Interviewer: The target is an HTH araC/xylS-type domain-containing protein from a Gammaproteobacteria bacterium: MSSIQQLISEVDLTMLSPIQLAQEQGMSRRTLERHLQSKFAVTPLQLQHYARIKNARKILINSKQSLAAIALECGYYDQAHFNNHFKEQTGETPEAYRHRKLDRLKN

The starting antibody Fv is: VH: QVQLLESGAVLARPGTSVKISCKASGFSVLFYRMHWVKQRPGQGLEWIGGNFAFFDDTMYDPKFQGRVTITADTSTSTVFMELSSLRSEDTAVYYCARMYSDTLDYWGQGTLVTVSS VL: DIQMTQSPSSLSASVGDRVTITCKASQDIGKYLSWYQQKPEKAPKSLIYYTNNLEDGVPSRFSGSGSGTDYTLTISSLQPEDFATYYCLQDINGELTFGGGTKVEIK

Structure prediction before any mutation:
């Protein structure tokens, strides 16, 4: 549990494949997949997706970069791909998230 | 196998608070959006709010803003909903539910809260 | 705030009838609409997500359609086990709104 949360915070998961992530944890890919599935119902790829989105969320609220620029920086092909994936993983678009968080801070 | 087990029925007095729990097994609430839904006797479903623990993000329906607090304990994979300043219209069944791929795919059994005058 | 207007609030039909239930959103919800079935004293069960995708195990007599603000659930040939209350749910920006529900009674 804590080692997974520590991994998410300390390693750039957007740069690692599932095989590389397993190597960083000192286990086979199959062992990593079994562990994540049994404890969390998540795959290594899904974990990488969440980590990428977590990084994008930080940039969205800590900068004024355009959505297109953020998409590129976070490894998406374009803004539309970023918008769709962000919505799929979090339930809202990047624009809606930025607006909601910045409006909350003003208020 | 995925299951959501809620805490037992509650009888409360007006003006008090209630805190109900939803324990997840077969997955961790850390990685899934978890929602609370209210249903008054003979009435429809009403969204209260939701929590996504991985992102430390909580959202509430404005009708409940200020009276409800949704929290999660990821070490026990449990989500909580606390509702304060209880009134008679808060008498309802309260469901927890997991959101996955734009659907509430697993639901708790529901917790009956009865607020007696 | 997105309002969902579901109609009718109730209906009676015979086994074999075609049943149509509609939900109208106060603004464009981008097909982010799901349908649920609830039987007495039970939790709701997911039927359809993203307008027209059937959940696993849901009979093919259930179908969904719509876009923009107008969405429809259709039961092509009503069966005795379809007696239930049906709800739509919108999830375009992470804040959820249920329709008022439709109680389907079998004659």
């Amino acid at each position: 549990m804590s080692s997974i949360q520590q991994l998410i915070s300390e390693v750039d998961l957007t740069m690692l494949s599932p095989i590389q992530l397993a190597q960083e944890q000192g286990m086979s890919r199959r062992t990593l997949e079994r562990h994540l599935q049994s404890k969390f119902a998540v795959t290594p790829l899904q974990l990488q997706h969440y980590a990428r989105i977590k990084n994008a969320r930080k940039i969205l609220i800590n900068s004024k970069q355009s959505l297109a620029a953020i998409a590129l920086e976070c490894g998406y092909y374009d803004q539309a791909h970023f918008n769709n994936h962000f919505k799929e993983q979090t339930g809202e678009t990047p624009e809606a998230y930025r607006h909601r968080k910045l409006d909350r801070l003003k208020n | 196998q995925v299951q959501l087990l809620e805490s037992g029925a509650v009888l409360a007095r007006p003006g008090t608070s209630v805190k109900i729990s939803c324990k997840a097994s077969g997955f961790s609430v850390l990685f899934y959006r978890m929602h609370w839904v209210k249903q008054r006797p003979g009435q429809g479903l009403e969204w209260i709010g939701g929590n996504f623990a991985f992102f430390d993000d909580t959202m509430y329906d404005p009708k409940f803003q200020g009276r409800v607090t949704i929290t999660a304990d990821t070490s026990t994979s449990t989500v909580f909903m606390e509702l304060s300043s209880l009134r008679s219209e808060d008498t309802a069944v309260y469901y927890c539910a997991r959101m996955y791929s734009d659907t509430l795919d697993y639901w708790g059994q529901g917790t009956l809260v009865t607020v007696s005058s | 705030d997105i309002q969902m207007t579901q109609s009718p609030s109730s209906l009676s039909a015979s086994v074999g009838d075609r049943v149509t239930i509609t939900c109208k959103a106060s603004q464009d919800i981008g097909k982010y609409l799901s349908w649920y079935q609830q039987k007495p004293e039970k939790a709701p069960k997911s039927l359809i997500y993203y307008t027209n995708n059937l959940e696993d195990g849901v009979p093919s007599r259930f179908s969904g359609s719509g876009s923009g603000t107008d969405y429809t659930l259709t039961i092509s040939s009503l069966q005795p086990e379809d007696f239930a209350t049906y709800y739509c749910l919108q999830d375009i920006n992470g804040e959820l709104t249920f329709g008022g529900g439709t109680k389907v009674e079998i004659k």

Designer: All structures and binding effects here are computed, not measured.

Interviewer: Numbering each chain sequentially, what does heavy p.Ser28Glu do?

Designer: It is predicted to be harmful. Heavy Ser28, in CDR-H1, rests against target Phe40. A carboxylate may suit that aromatic neighbour poorly, but the variant cannot be placed reliably on the target.

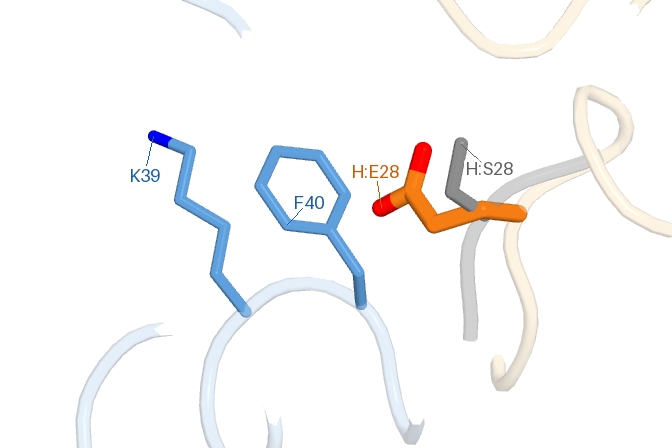
Heavy p.Ser28Glu beside target Lys39 and Phe40, with the old side chain gray, the new one orange and target residues blue. Dashes in these pictures mark polar contacts in a single prediction; the discussion ignores those that don't recur across predictions.

Interviewer: What about heavy p.Tyr32Met/p.Phe55Tyr with light p.Asn93Trp?

Designer: That ranks worse than the start. Originally, heavy Tyr32 hydrogen-bonds to the backbone of target Ala41, heavy Phe55 nestles among target Tyr50, Ile53, Lys54, Arg57 and Thr90, and light Asn93 grazes the target's Gly91 loop. No dependable structure emerges, and no single substitution can be blamed.

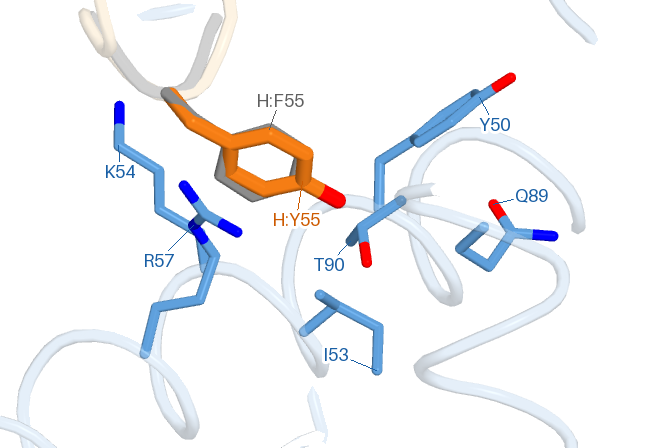
Heavy p.Phe55Tyr among target Tyr50, Ile53, Lys54, Arg57 and Thr90.

Interviewer: And heavy p.Met99Arg, in CDR-H3?

Designer: Predicted binding is stronger, making this the current lead. Methionine has no stable contact, whereas arginine hydrogen-bonds to the backbone of target Lys87 and Glu88 and lies against Gly91. Its long side chain can donate hydrogen bonds to carbonyl oxygens, which plausibly outweighs repulsion from that lysine.

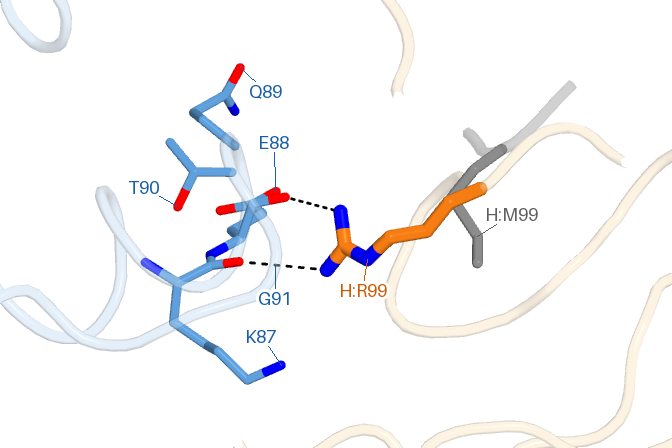
Heavy p.Met99Arg near target Lys87, Glu88 and Gly91.

Interviewer: Suppose we add heavy p.Phe31Ile/p.Arg33Asn and light p.Gly94Lys?

Designer: The variant is far inferior by the score. In the current lead, heavy Phe31 covers target Phe40, Val42, Leu47 and Tyr50, while heavy Arg33 and light Gly94 hydrogen-bond to the target backbone at Thr90 and Gly91, respectively. Disturbing any of these could matter, but the new arrangement is uncertain.

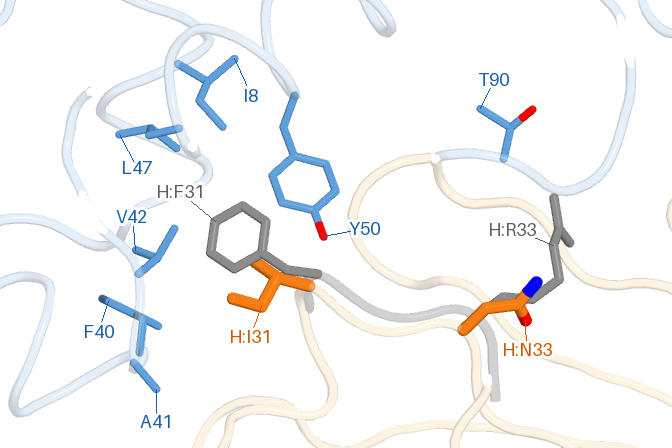
Heavy p.Phe31Ile/p.Arg33Asn with target Phe40, Val42, Leu47, Tyr50 and Thr90.

Interviewer: How does heavy p.Phe54Tyr/p.Phe55Tyr with light p.Gly94Leu fare?

Designer: It ranks better and becomes the current lead. Both CDR-H2 rings stay against the target helix. Heavy Tyr54 adds hydrogen bonds to target Asp12 and, through its own backbone, Lys54, while heavy Tyr55 bonds to the backbone of target Tyr50. In CDR-L3, light Leu94 trades glycine's backbone hydrogen bond for packing against target Gly91 and Glu92. Either the hydroxyls or the leucine's added surface could be responsible.

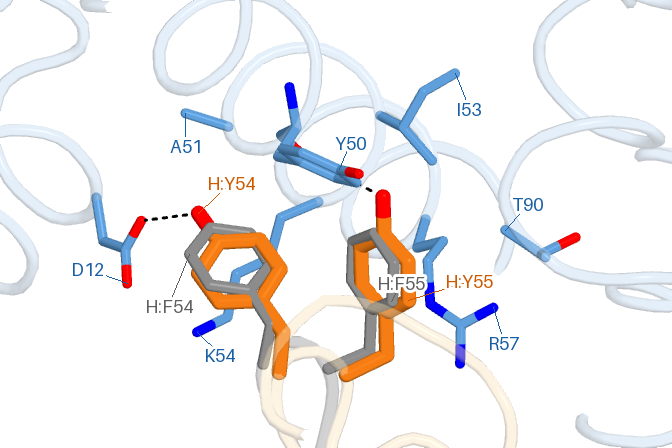
Heavy p.Phe54Tyr/p.Phe55Tyr with target Asp12, Tyr50, Lys54 and Arg57.

Interviewer: What does heavy p.Phe31Ile do alone?

Designer: Predicted binding is weaker. Isoleucine still meets target Val42 and Tyr50 and keeps its backbone hydrogen bond to the latter, but misses Phe40 and Leu47. This hydrophobic patch seems to need the reach of a ring.

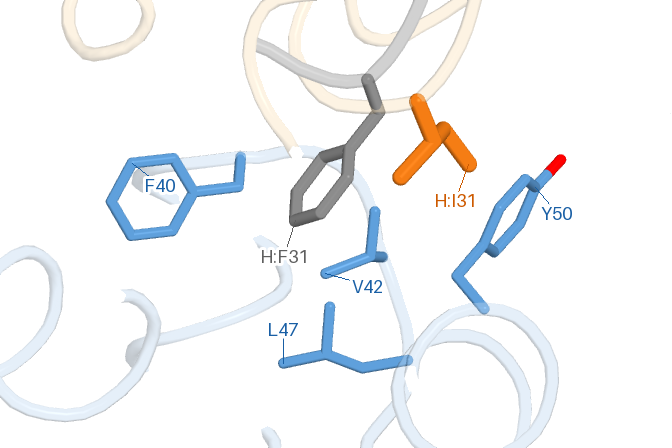
Heavy p.Phe31Ile facing target Phe40, Val42, Leu47 and Tyr50.

Interviewer: And light p.Asp91Thr, in CDR-L3?

Designer: It is predicted to be harmless, without displacing the current lead. Both residues hydrogen-bond to target Lys87 through their own backbone, which may explain the tolerance.

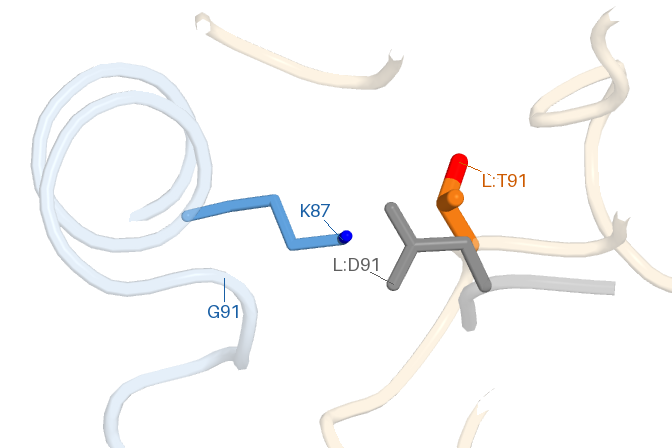
Light p.Asp91Thr near target Lys87 and Gly91.

Interviewer: What happens with heavy p.Tyr55Phe/p.Asp102Ser and light p.Asn52Asp?

Designer: It ranks about the same and is not kept. Heavy Phe55 loses the hydrogen bond to target Tyr50 but retains the ring's other contacts. Heavy Ser102 gives up a glancing contact with target Lys87, and light position 52 has no lasting contact either way. The ring at heavy 55 may matter more than its hydroxyl, although the accompanying substitutions could mask a loss.

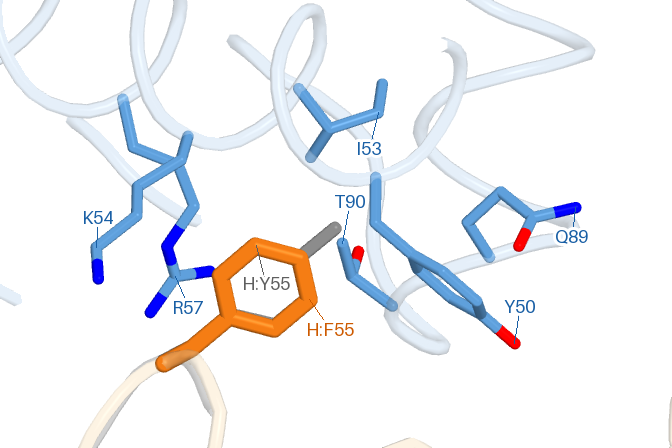
Heavy p.Tyr55Phe among target Tyr50, Ile53, Lys54, Arg57 and Thr90.

Interviewer: How about light p.Ile92Val?

Designer: Predicted binding is essentially unchanged, and isoleucine stays. Valine preserves the hydrogen bond from this position's backbone to target Lys87, so the extra carbon apparently contributes little.

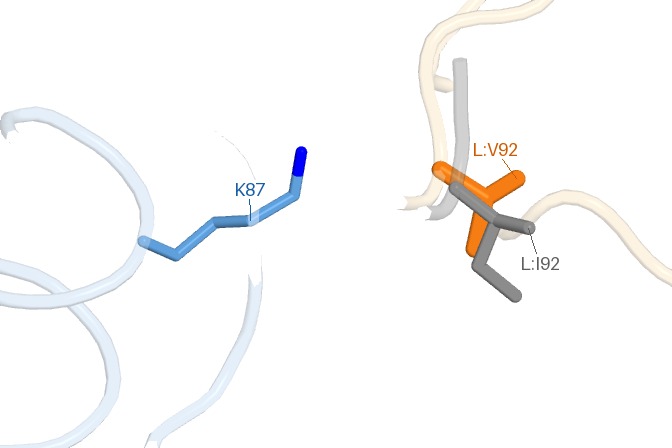
Light p.Ile92Val beside target Lys87.

Interviewer: And heavy p.Leu30Phe/p.Tyr54Lys with light p.Asp91Asn?

Designer: That variant is far less likely to bind, by the model. In the current lead, heavy Leu30 touches target Phe40, heavy Tyr54 lies along target Tyr50, Ala51 and Lys54, and light Asp91 bonds to target Lys87. Replacing a ring with a positive charge beside target Lys54 could be costly, but there is no trustworthy structure to confirm that or separate the effects.

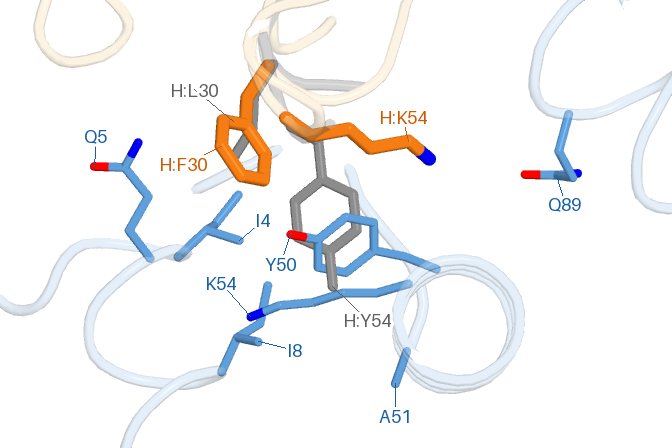
Heavy p.Leu30Phe/p.Tyr54Lys with target Ile8, Tyr50, Ala51 and Lys54.

Interviewer: What comes of heavy p.Ser28Arg with light p.Tyr32Lys/p.Ile92Thr?

Designer: It ranks far worse. Heavy Arg28 keeps contact with target Phe40 and adds a hydrogen bond to the backbone of Lys39. However, light Lys32 puts a like charge where tyrosine leans on target Lys87, and light Thr92 loses the backbone bond to that same lysine. The damage may centre there, though these substitutions are not tested separately.

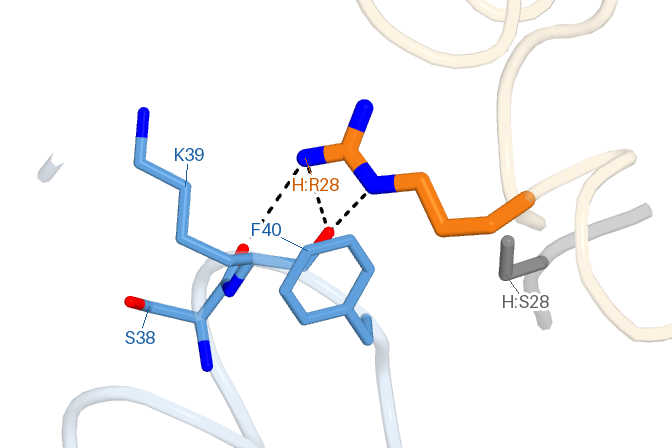
Heavy p.Ser28Arg beside target Ser38, Lys39 and Phe40.

Interviewer: What about heavy p.Tyr55Trp?

Designer: It is predicted to be very harmful. Tryptophan keeps tyrosine's neighbours, but its hydrogen bond goes to the backbone of target Gln89 instead of Tyr50, and adjacent heavy Tyr54 loses contact with target Asp12 and Ala51. The larger ring may fit awkwardly, although the contacts alone do not explain so large a drop.

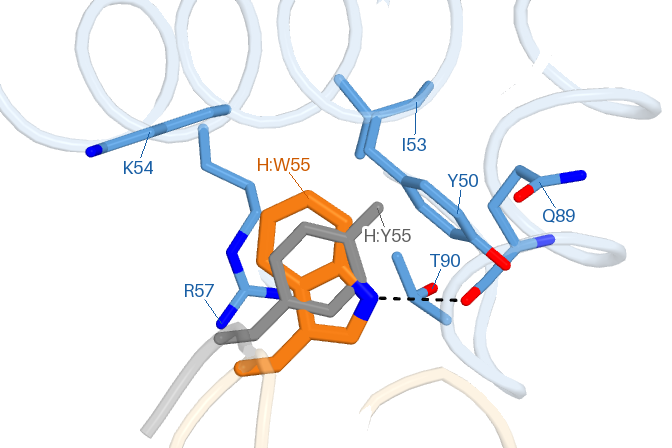
Heavy p.Tyr55Trp among target Tyr50, Ile53, Arg57, Gln89 and Thr90.

Interviewer: And heavy p.Arg99Tyr?

Designer: Predicted binding is much weaker. Tyrosine hydrogen-bonds to target Lys87 and touches Gly91, but arginine's bonds to the backbone of target Lys87 and Glu88 disappear. Methionine lacks them too, suggesting that this grip on the backbone is what the position offers.

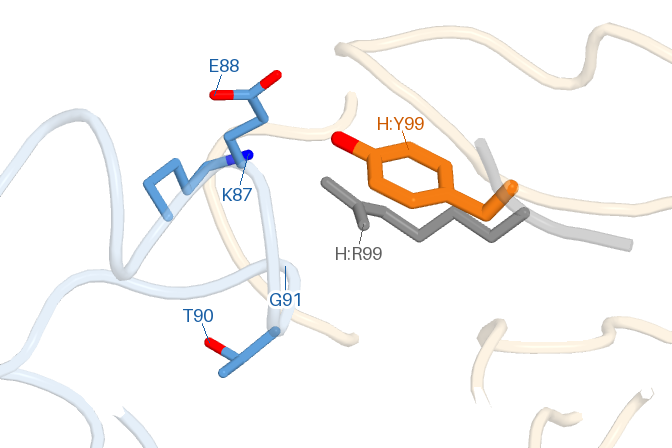
Heavy p.Arg99Tyr near target Lys87, Glu88 and Gly91.

Interviewer: How does heavy p.Ser28Met/p.Tyr55Trp with light p.Asn93His compare?

Designer: By the score, it is far inferior. The substitutions affect heavy Ser28 against target Phe40, heavy Tyr55 against the target helix, and light Asn93 at the interface's fringe. The new contacts cannot be modelled with confidence. Tryptophan's poor showing alone suggests it could account for the result.

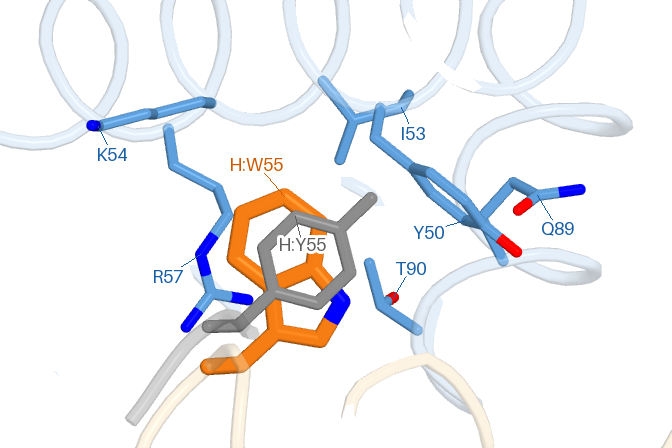
Heavy p.Tyr55Trp with target Tyr50, Lys54, Arg57 and Gln89.

Interviewer: What does light p.Asp91Asn do by itself?

Designer: It is predicted to be helpful and joins the current lead. Asparagine only brushes target Lys87, losing aspartate's backbone hydrogen bond, so its own contacts do not explain the gain. Heavy Arg99 no longer sits close to that lysine's charge, which may help. Removing the negative charge cannot be the whole explanation, since threonine does that without benefit. Its earlier appearance with heavy p.Leu30Phe/p.Tyr54Lys shows how a combination can hide a useful substitution.

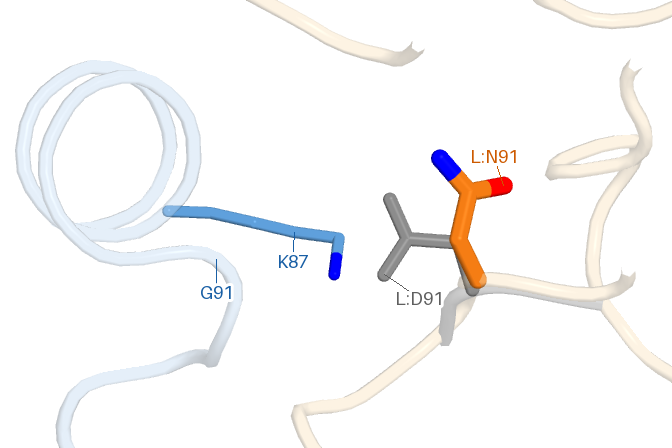
Light p.Asp91Asn near target Lys87 and Gly91.

Interviewer: And heavy p.Tyr55Met?

Designer: The variant ranks far worse. Methionine still reaches target Ile53, Lys54 and Arg57, but loses Thr90 and the hydrogen bond to the Tyr50 backbone. A flexible chain probably bridges these target helices less well than a flat ring.

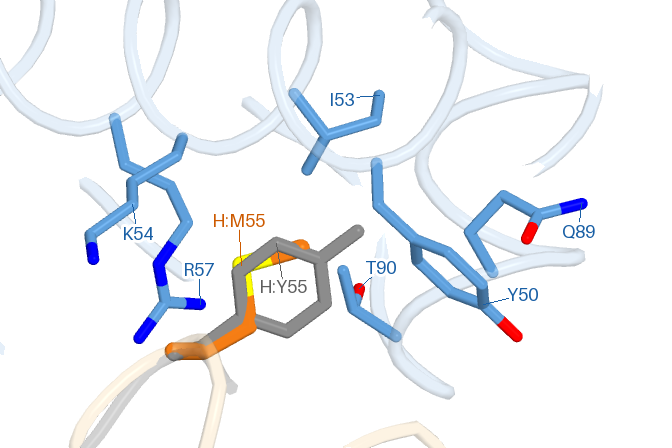
Heavy p.Tyr55Met among target Tyr50, Ile53, Lys54, Arg57 and Thr90.

Interviewer: Which design comes out best overall?

Designer: The one carrying heavy p.Phe54Tyr/p.Phe55Tyr/p.Met99Arg and light p.Asp91Asn/p.Gly94Leu. It ranks far better than the start, with moderate confidence in its predicted interface. Its sequence is: VH: QVQLLESGAVLARPGTSVKISCKASGFSVLFYRMHWVKQRPGQGLEWIGGNFAYYDDTMYDPKFQGRVTITADTSTSTVFMELSSLRSEDTAVYYCARRYSDTLDYWGQGTLVTVSS VL: DIQMTQSPSSLSASVGDRVTITCKASQDIGKYLSWYQQKPEKAPKSLIYYTNNLEDGVPSRFSGSGSGTDYTLTISSLQPEDFATYYCLQNINLELTFGGGTKVEIK

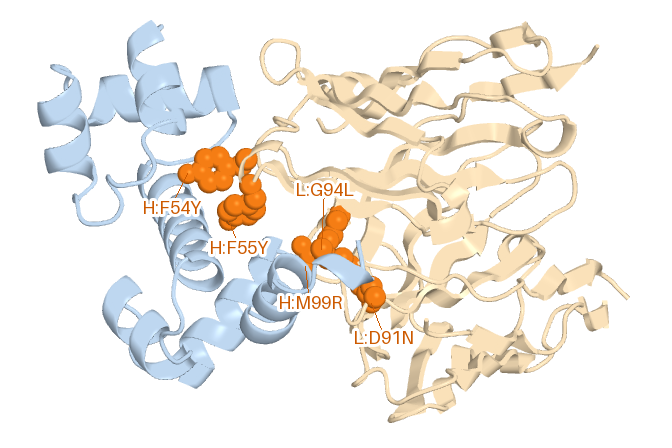
The final complex, with the target pale blue, the binder pale orange and side chains that differ from the start as orange spheres.

Interviewer: So what does this target want from a binder?

Designer: The predictions favor aromatic rings on the heavy chain: Phe31 over the target's Phe40, Val42, Leu47 and Tyr50 patch, Tyr54 along the target helix, and a tyrosine, or perhaps phenylalanine, at 55 between target Ile53 and Thr90. They also favor heavy Arg99 bonding to the backbone of target Lys87 and Glu88. Heavy Asp57 forms salt bridges with target Arg57, Arg100 and Lys101, though no variant tests it.

On the light chain, they favor asparagine at 91 and accept isoleucine or valine at 92. Light Tyr32 against target Lys87 and light Leu94 against the target's Gly91 loop have support only from combined substitutions.

The predictions argue against glutamate at heavy 28, isoleucine at heavy 31, tryptophan or methionine at heavy 55, and tyrosine at heavy 99. Less certainly, they discourage placing new lysines beside target Lys54 or Lys87.